Q: A leucine near the start of the target chain sits against both the first and third helices of an 84-residue minibinder. The target is an antitoxin Xre/MbcA/ParS toxin-binding domain-containing protein from Pseudoalteromonas, possibly just one domain of it.

Target: MKSSGVYAFASLMGWDMATVANALGTTSATLSRCKSKSLSSQTSEHAIEVARLSMVGINYFGNIENWNAWLNTAHIQFNSRAPRLVLNSIRGRELIKNVIKQLQYGFTA

Starting binder: DDDLEEELFYLIRLAKKLQKTKDPRERRRLAREFRRRANDFIEDIIEDINNNPNPDPDDRDDEAFLMLVLVYLLIVIVKKLARR

In silico complex, binder last:
């Protein structure tokens, strides 16, 4: 996968390259070198999954601003850390999905 | 290729312009243009996927799938903006 979709995602979300690189489990230096080159399979999968998760989050929270604010706020379900910190792991993304599902059913976040 | 990438960034710019536009007539015009272009974009990507089948399941075209996810994300965003 070329990195152009990752740059499009970062632009849409208003994330700086360090933030998007951390979410994808890579570095901003790697993303910069890969403008016209293929990303690793793992980084590509992370990008797709973080984008899919963001669709779920924006749909629930109403807009990008609210999604970003939630991602950057400490929550008890995330051991009083921001959910942004767990975006680069499969378990972290599943926890985010599950917490959003609980919010949809009226459970406390 | 480069045409798909350029269109994706154009769709992003349309969504951002809609976010900043206050005139109701212009908001409706922008939302209609976005919707038309987004639908065409989705058709183009789906045709590209169908015309270039992966011989190896492990070599999927992740760029095409990411672009699809991003345009659907943009559609969600624009629908939310159109509420106001």
């Amino acid at each position: 996968m070329k990195s152009s979709g990752v740059y499009a995602f970062a632009s849409l979300m208003g994330w700086d390259m360090a933030t998007v690189a951390n979410a994808l489990g890579t570095t901003s230096a790697t993303l910069s070198r890969c403008k016209s080159k293929s990303l690793s399979s793992q980084t590509s999968e992370h990008a797709i999954e973080v984008a899919r998760l963001s669709m779920v989050g924006i749909n629930y929270f109403g807009n990008i601003e609210n999604w970003n604010a939630w991602l950057n706020t400490a929550h008890i379900q995330f051991n009083s850390r921001a959910p942004r910190l767990v975006l680069n792991s499969i378990r972290g993304r599943e926890l985010i999905k599950n917490v959003i599902k609980q919010l949809q059913y009226g459970f406390t976040a | 290729d480069d045409d798909l990438e350029e269109e994706l960034f154009y769709l992003i710019r349309l969504a951002k312009k809609l976010q900043k536009t206050k005139d109701p007539r212009e908001r409706r015009r922008l939302a209609r243009e976005f919707r038309r272009r987004a639908n065409d974009f989705i058709e183009d990507i789906i045709e590209d996927i169908n015309n270039n089948p992966n011989p190896d399941p492990d070599d999927r075209d992740d760029e095409a799938f990411l672009m699809l996810v991003l345009v659907y994300l943009l559609i969600v965003i624009v629908k939310k903006l159109a509420r106001r």

How is each candidate judged?

A: Against the reference, the best design so far, to which its edits are applied. All structures and binding effects here are inferred by computation, not observed.

Q: The first candidate is V69Y/V76Y, in the binder's third helix. V69 rests on target A51 and R52, and V76 on target M55. What happens?

A: Computed binding goes down sharply, and no reliable complex emerges. Tyrosine may be too bulky for such closely apposed helices, though either edit could be responsible.

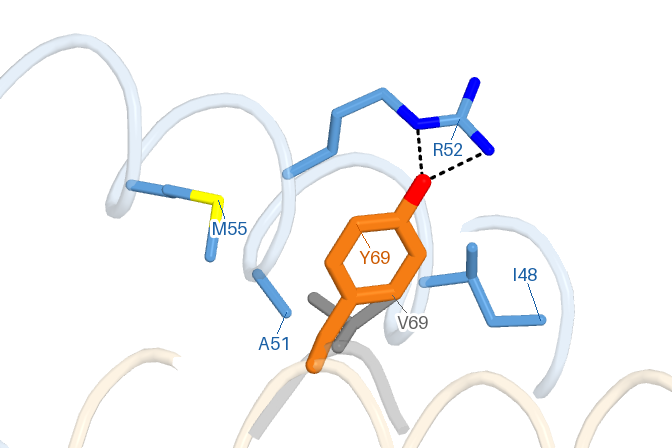
V69Y near target I48, A51, R52 and M55, with the old side chain gray, the new one orange and target residues blue. Throughout, dashed lines are the polar contacts of just the one model drawn; the description keeps to bonds found in a majority of the models.

Q: What about I75T? Binder I75 is in the same helix but has no consistent contact with the target.

A: It ranks worse, and its placement becomes uncertain. Interface contacts don't explain this; a polar threonine may weaken the binder's own packing.

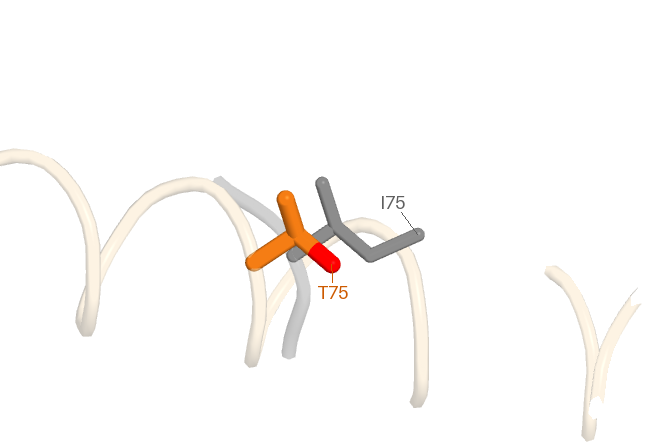
I75T, with no target residue close enough to draw.

Q: Binder E63 lies against target M1. How does E63Y fare?

A: The calculation disfavors it and finds no convincing arrangement. Losing the negative charge or adding a ring could be the cause.

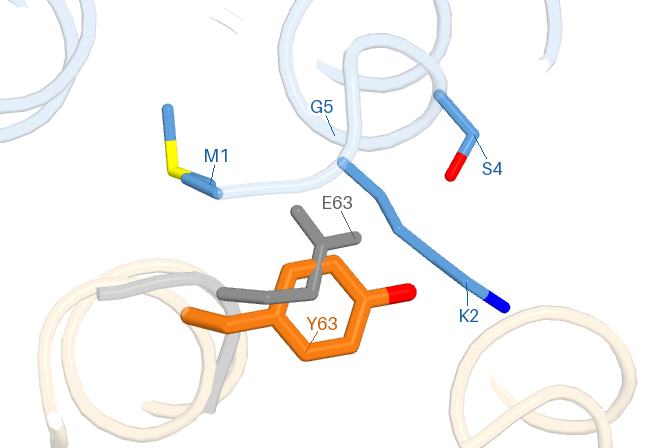
E63Y near target M1, K2, S4 and G5.

Q: And E63N/V69Q, which puts amides where the binder meets target M1 and target A51 and R52?

A: It is predicted to bind more weakly, with no dependable geometry. Charge is again lost at binder position 63, while a small hydrophobe at 69 becomes longer and polar. Either might matter.

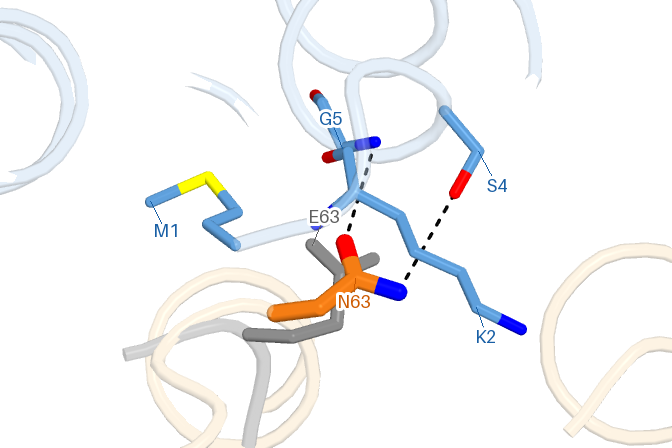
E63N beside target M1, K2, S4 and G5.

Q: In the binder's first helix, I12 touches target A8 and L12, the leucine facing both helices. What does I12L do?

A: It is predicted to impair binding, and the docking is unresolved. The two side chains are isomers, so shape is the likely issue: isoleucine branches next to the backbone, leucine one carbon farther out.

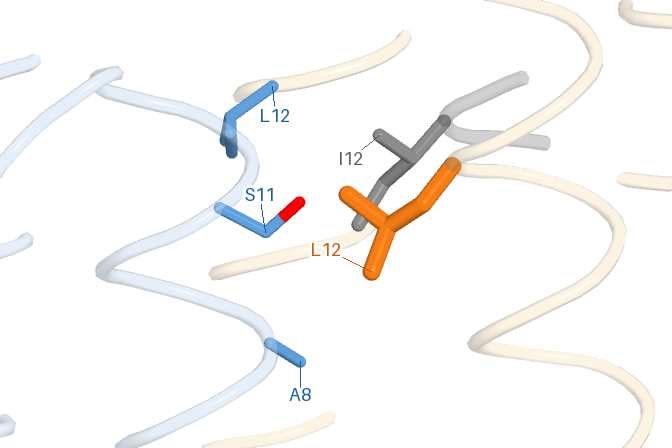
I12L with target A8, S11 and L12.

Q: I77L makes the same swap where the binder nestles among target L12, I58 and I64. How does it compare?

A: It ranks worse than the reference and cannot be placed with confidence. This hydrophobic patch seems to distinguish shapes even at equal volume.

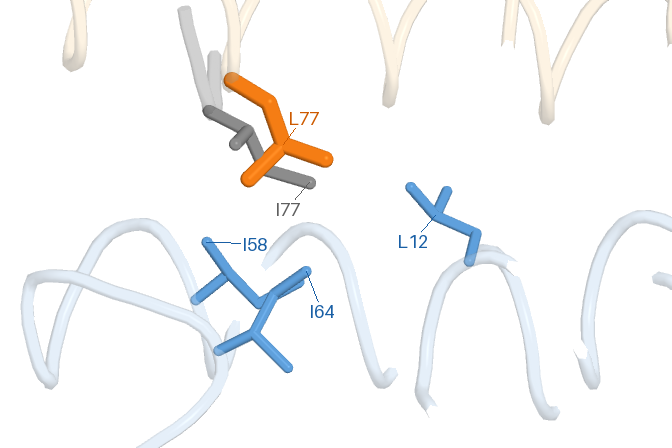
I77L among target L12, I58 and I64.

Q: A15V/D48A alters the binder's first and second helices, at residues that keep no regular contact with the target. What is the result?

A: Computed binding goes up, and both edits enter the reference. Neither new residue steadily touches the target, so contacts leave the gain unexplained. Valine might improve internal packing, or alanine might stabilize its helix better than aspartate.

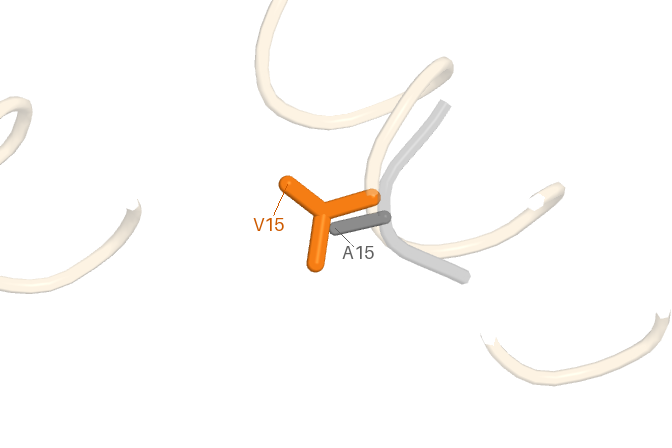
A15V, with no target residue within drawing range.

Q: Binder K16 hydrogen-bonds to target S11, including its backbone, and binder E63 still meets target M1. What about K16Y/E63R?

A: The pair is strongly disfavored, leaving no trustworthy model of the complex. Tyrosine may not reproduce the lysine's hydrogen bonds, and arginine reverses the charge at position 63. This candidate cannot separate those effects.

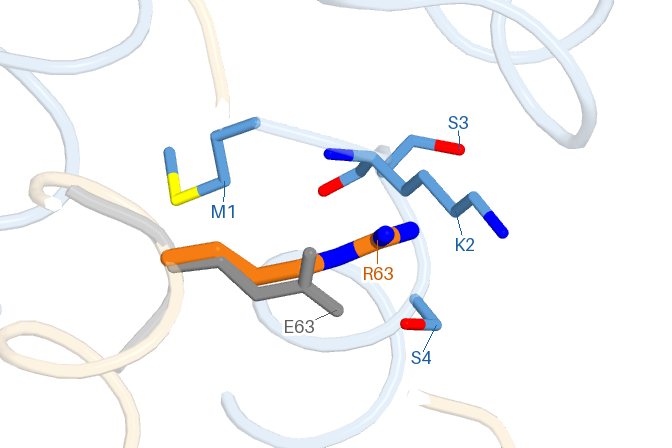
E63R laid onto the earlier design's pose, near target M1, K2, S3 and S4.

Q: What if E63K alone replaces that glutamate next to target M1?

A: Computed binding falls steeply, again without a settled arrangement. Every candidate that removes E63 ranks worse, and those with a positive replacement far worse. Plausibly the acid complements positive charge around the target chain's amino terminus and K2.

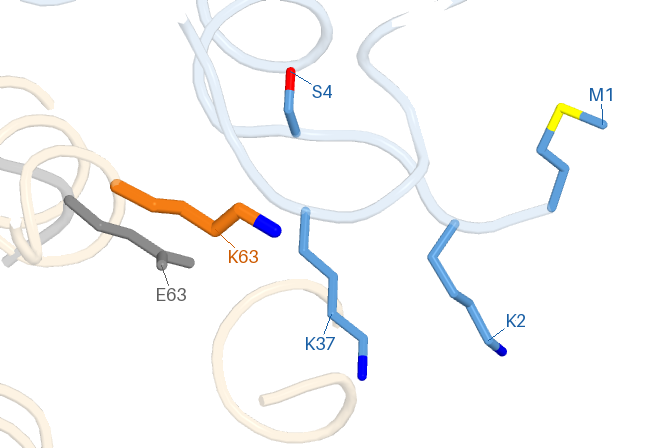
E63K near target M1, K2, S4 and K37.

Q: In the reference, binder D59 hydrogen-bonds to target S38. What follows from D59E?

A: Predicted binding is essentially unchanged, so D59 stays. The longer glutamate has no lasting target contact, suggesting that this hydrogen bond contributes little.

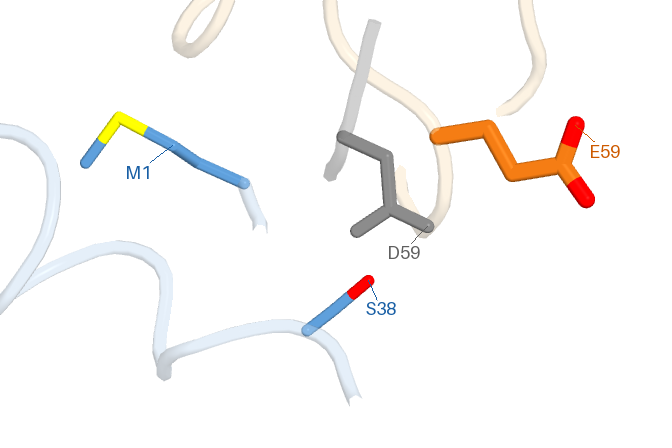
D59E with target M1 and S38.

Q: Next is D62P/L73V. Binder D62 touches target S44, while binder L73 sits against target F9, L12 and M55. How does it rank?

A: About level with the reference, and neither edit is kept. Proline still meets target S44; valine retains target L12 and M55 but loses F9. Proline may be tolerated because it comes early in the helix, and a smaller hydrophobe appears adequate at 73, unless the edits offset each other.

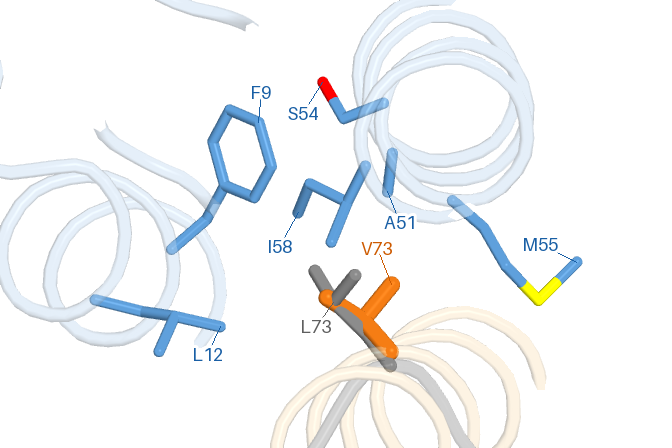
L73V facing target F9, L12, A51, S54, M55 and I58.

Q: Binder L66 fits among target M1, G5, A47 and I48, and binder L74 leans on target L12. What does L66A/L74F give?

A: It is predicted to bind much more weakly, and its position on the target is unclear. Alanine probably leaves a hollow, and phenylalanine may crowd target L12, but neither is examined alone.

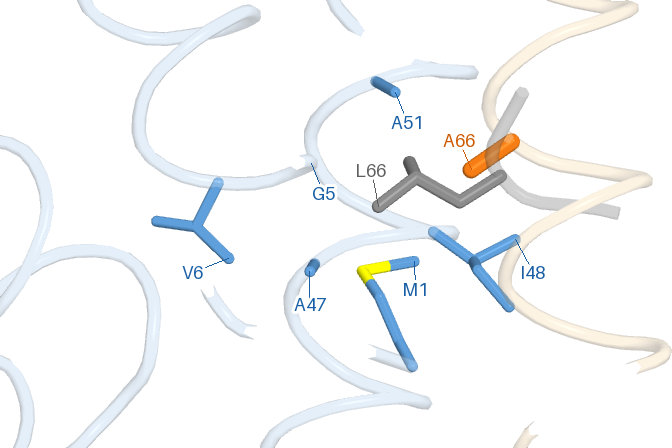
L66A amid target M1, G5, V6, A47, I48 and A51.

Q: And L8I/I77F? Binder L8 only grazes target A8, whereas binder I77 contacts target L12, I58 and I64.

A: That candidate ranks far worse, with no credible docking. Together with I77L, it suggests a patch suited to isoleucine's shape, although L8I could contribute.

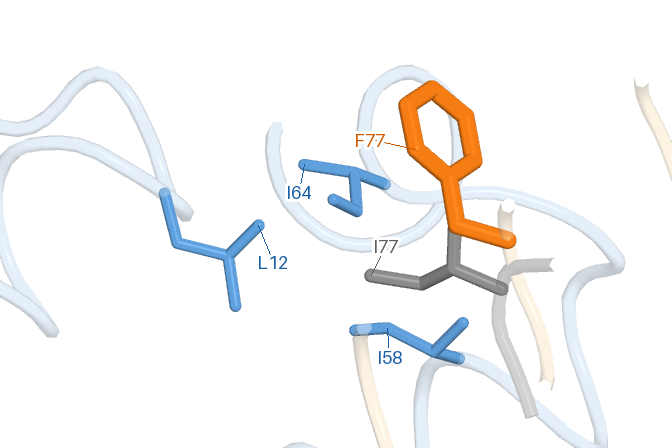
I77F against target L12, I58 and I64.

Q: Binder F65 makes only glancing contact with target I48. What is the effect of F65T?

A: It is predicted to improve binding and joins the reference. T65 settles against target I48, and binder D62 gains contact with target M1. Removing a large ring that adds little to the interface may let this end of the helix seat better.

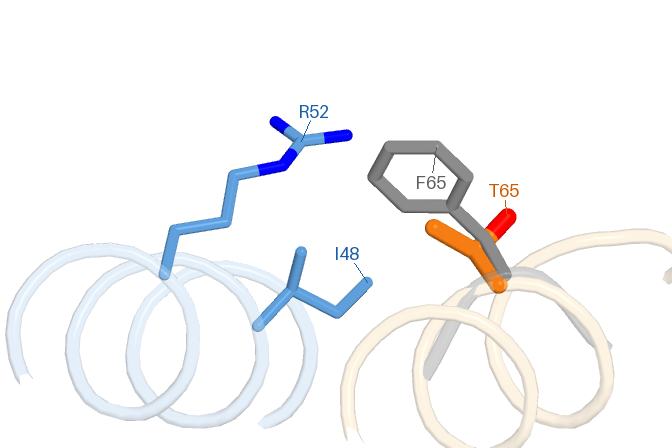
F65T beside target I48 and R52.

Q: D1S/I12V changes the binder's first residue, which has no stable target contact, and the isoleucine on target A8 and L12. How does that go?

A: The calculation favors it, so both edits carry forward. Binder S1 still has no steady partner, and V12 keeps target L12 but loses A8. Elsewhere, binder F9 reaches target S4, and binder L73 loses a contact with target I58. Valine shares isoleucine's branching near the backbone, which could explain the contrast with I12L, but D1S may have a share in the gain.

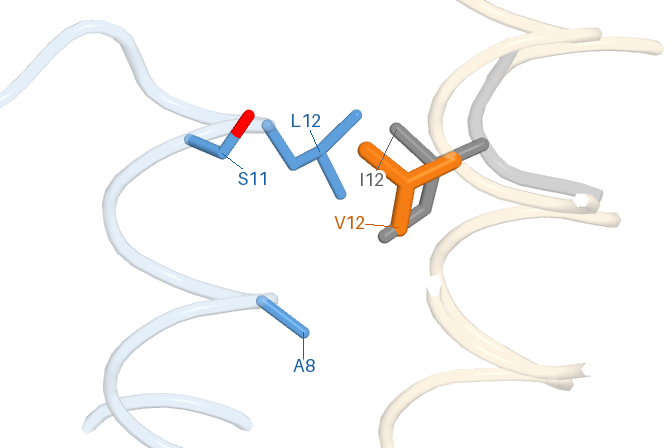
I12V with target A8, S11 and L12.

Q: Binder L73 now touches target F9, L12, S54 and M55. What about L73F?

A: Computed binding goes down a long way. The ring keeps those neighbors and adds target M13 and I58, yet binder D62 loses target M1 and binder K80 loses target G62. Extra bulk in the middle of the helix may loosen both ends, which fits the apparent tolerance of valine here. A side chain that touches more need not make a better interface.

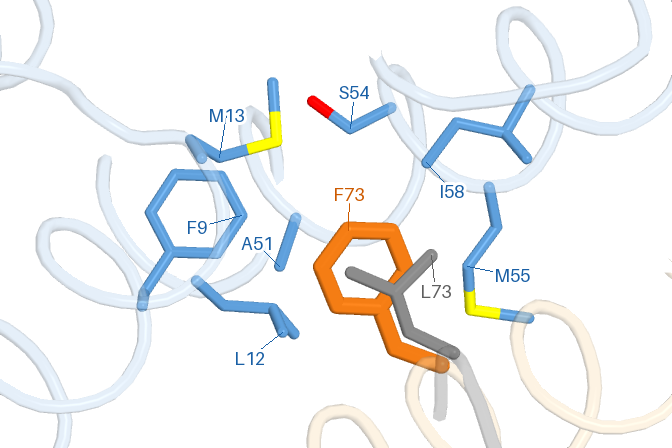
L73F among target F9, L12, M13, A51, S54, M55 and I58.

Q: How does D58K/L74M fare? Binder D58 has no persistent target partner, and binder L74 rests on target L12.

A: It is predicted to bind more tightly and becomes the reference. K58 forms a salt bridge with target E45, and M74 stays on target L12. Binder V12 gains target S11, binder V15 reaches target L12, and binder D59 hydrogen-bonds to the backbone of target M1. Replacing an acid with a base near a glutamate should help, and flexible methionine may ease the packing, but their contributions are not separated.

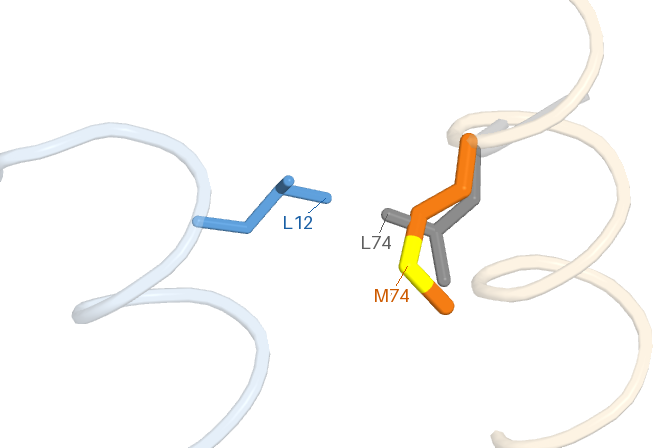
L74M next to target L12.

Q: Which design ranks best overall?

A: That one, carrying D1S/I12V/A15V/D48A/D58K/F65T/L74M. It ranks far better than the starting binder, and its interface is predicted with confidence.

Final binder: SDDLEEELFYLVRLVKKLQKTKDPRERRRLAREFRRRANDFIEDIIEAINNNPNPDPKDRDDEATLMLVLVYLMIVIVKKLARR

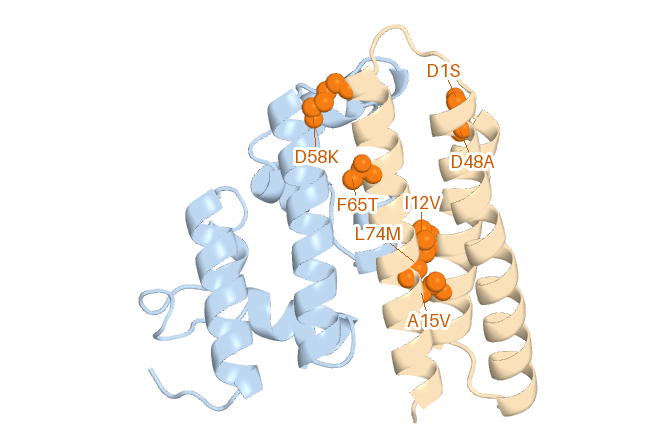
The whole final complex, with the target pale blue, the binder pale orange and side chains that differ from the start as orange spheres.

Q: What does this target want from a binder?

A: The predictions favor a closely fitted, nonaromatic hydrophobic face on the binder's third helix: L66, V69, L70, L73, M74, V76 and I77, covering target F9, L12, I48, A51, M55 and I58. Isoleucine is preferred to leucine at 77, and threonine to phenylalanine at the flanking position 65. On the binder's first helix, they favor branching near the backbone at 12, with V12 and V15 both reaching target L12 and binder F9 lying over target S4, Y7 and A8.

Around that core, they favor keeping binder E63 near the target's amino terminus. The best design also pairs binder K58 with target E45 and retains hydrogen bonds from binder K16 and K80 to target S11 and N59, though none of these is assessed in isolation.

The clearest things to avoid in the binder, by these calculations, are a positive charge at 63 and phenylalanine at 73, followed by tyrosine at 63, leucine at 12 or 77 and threonine at 75. Aromatic rings at 16, 69, 74, 76 or 77 and alanine at 66 are also suspect, but that evidence comes only from paired edits.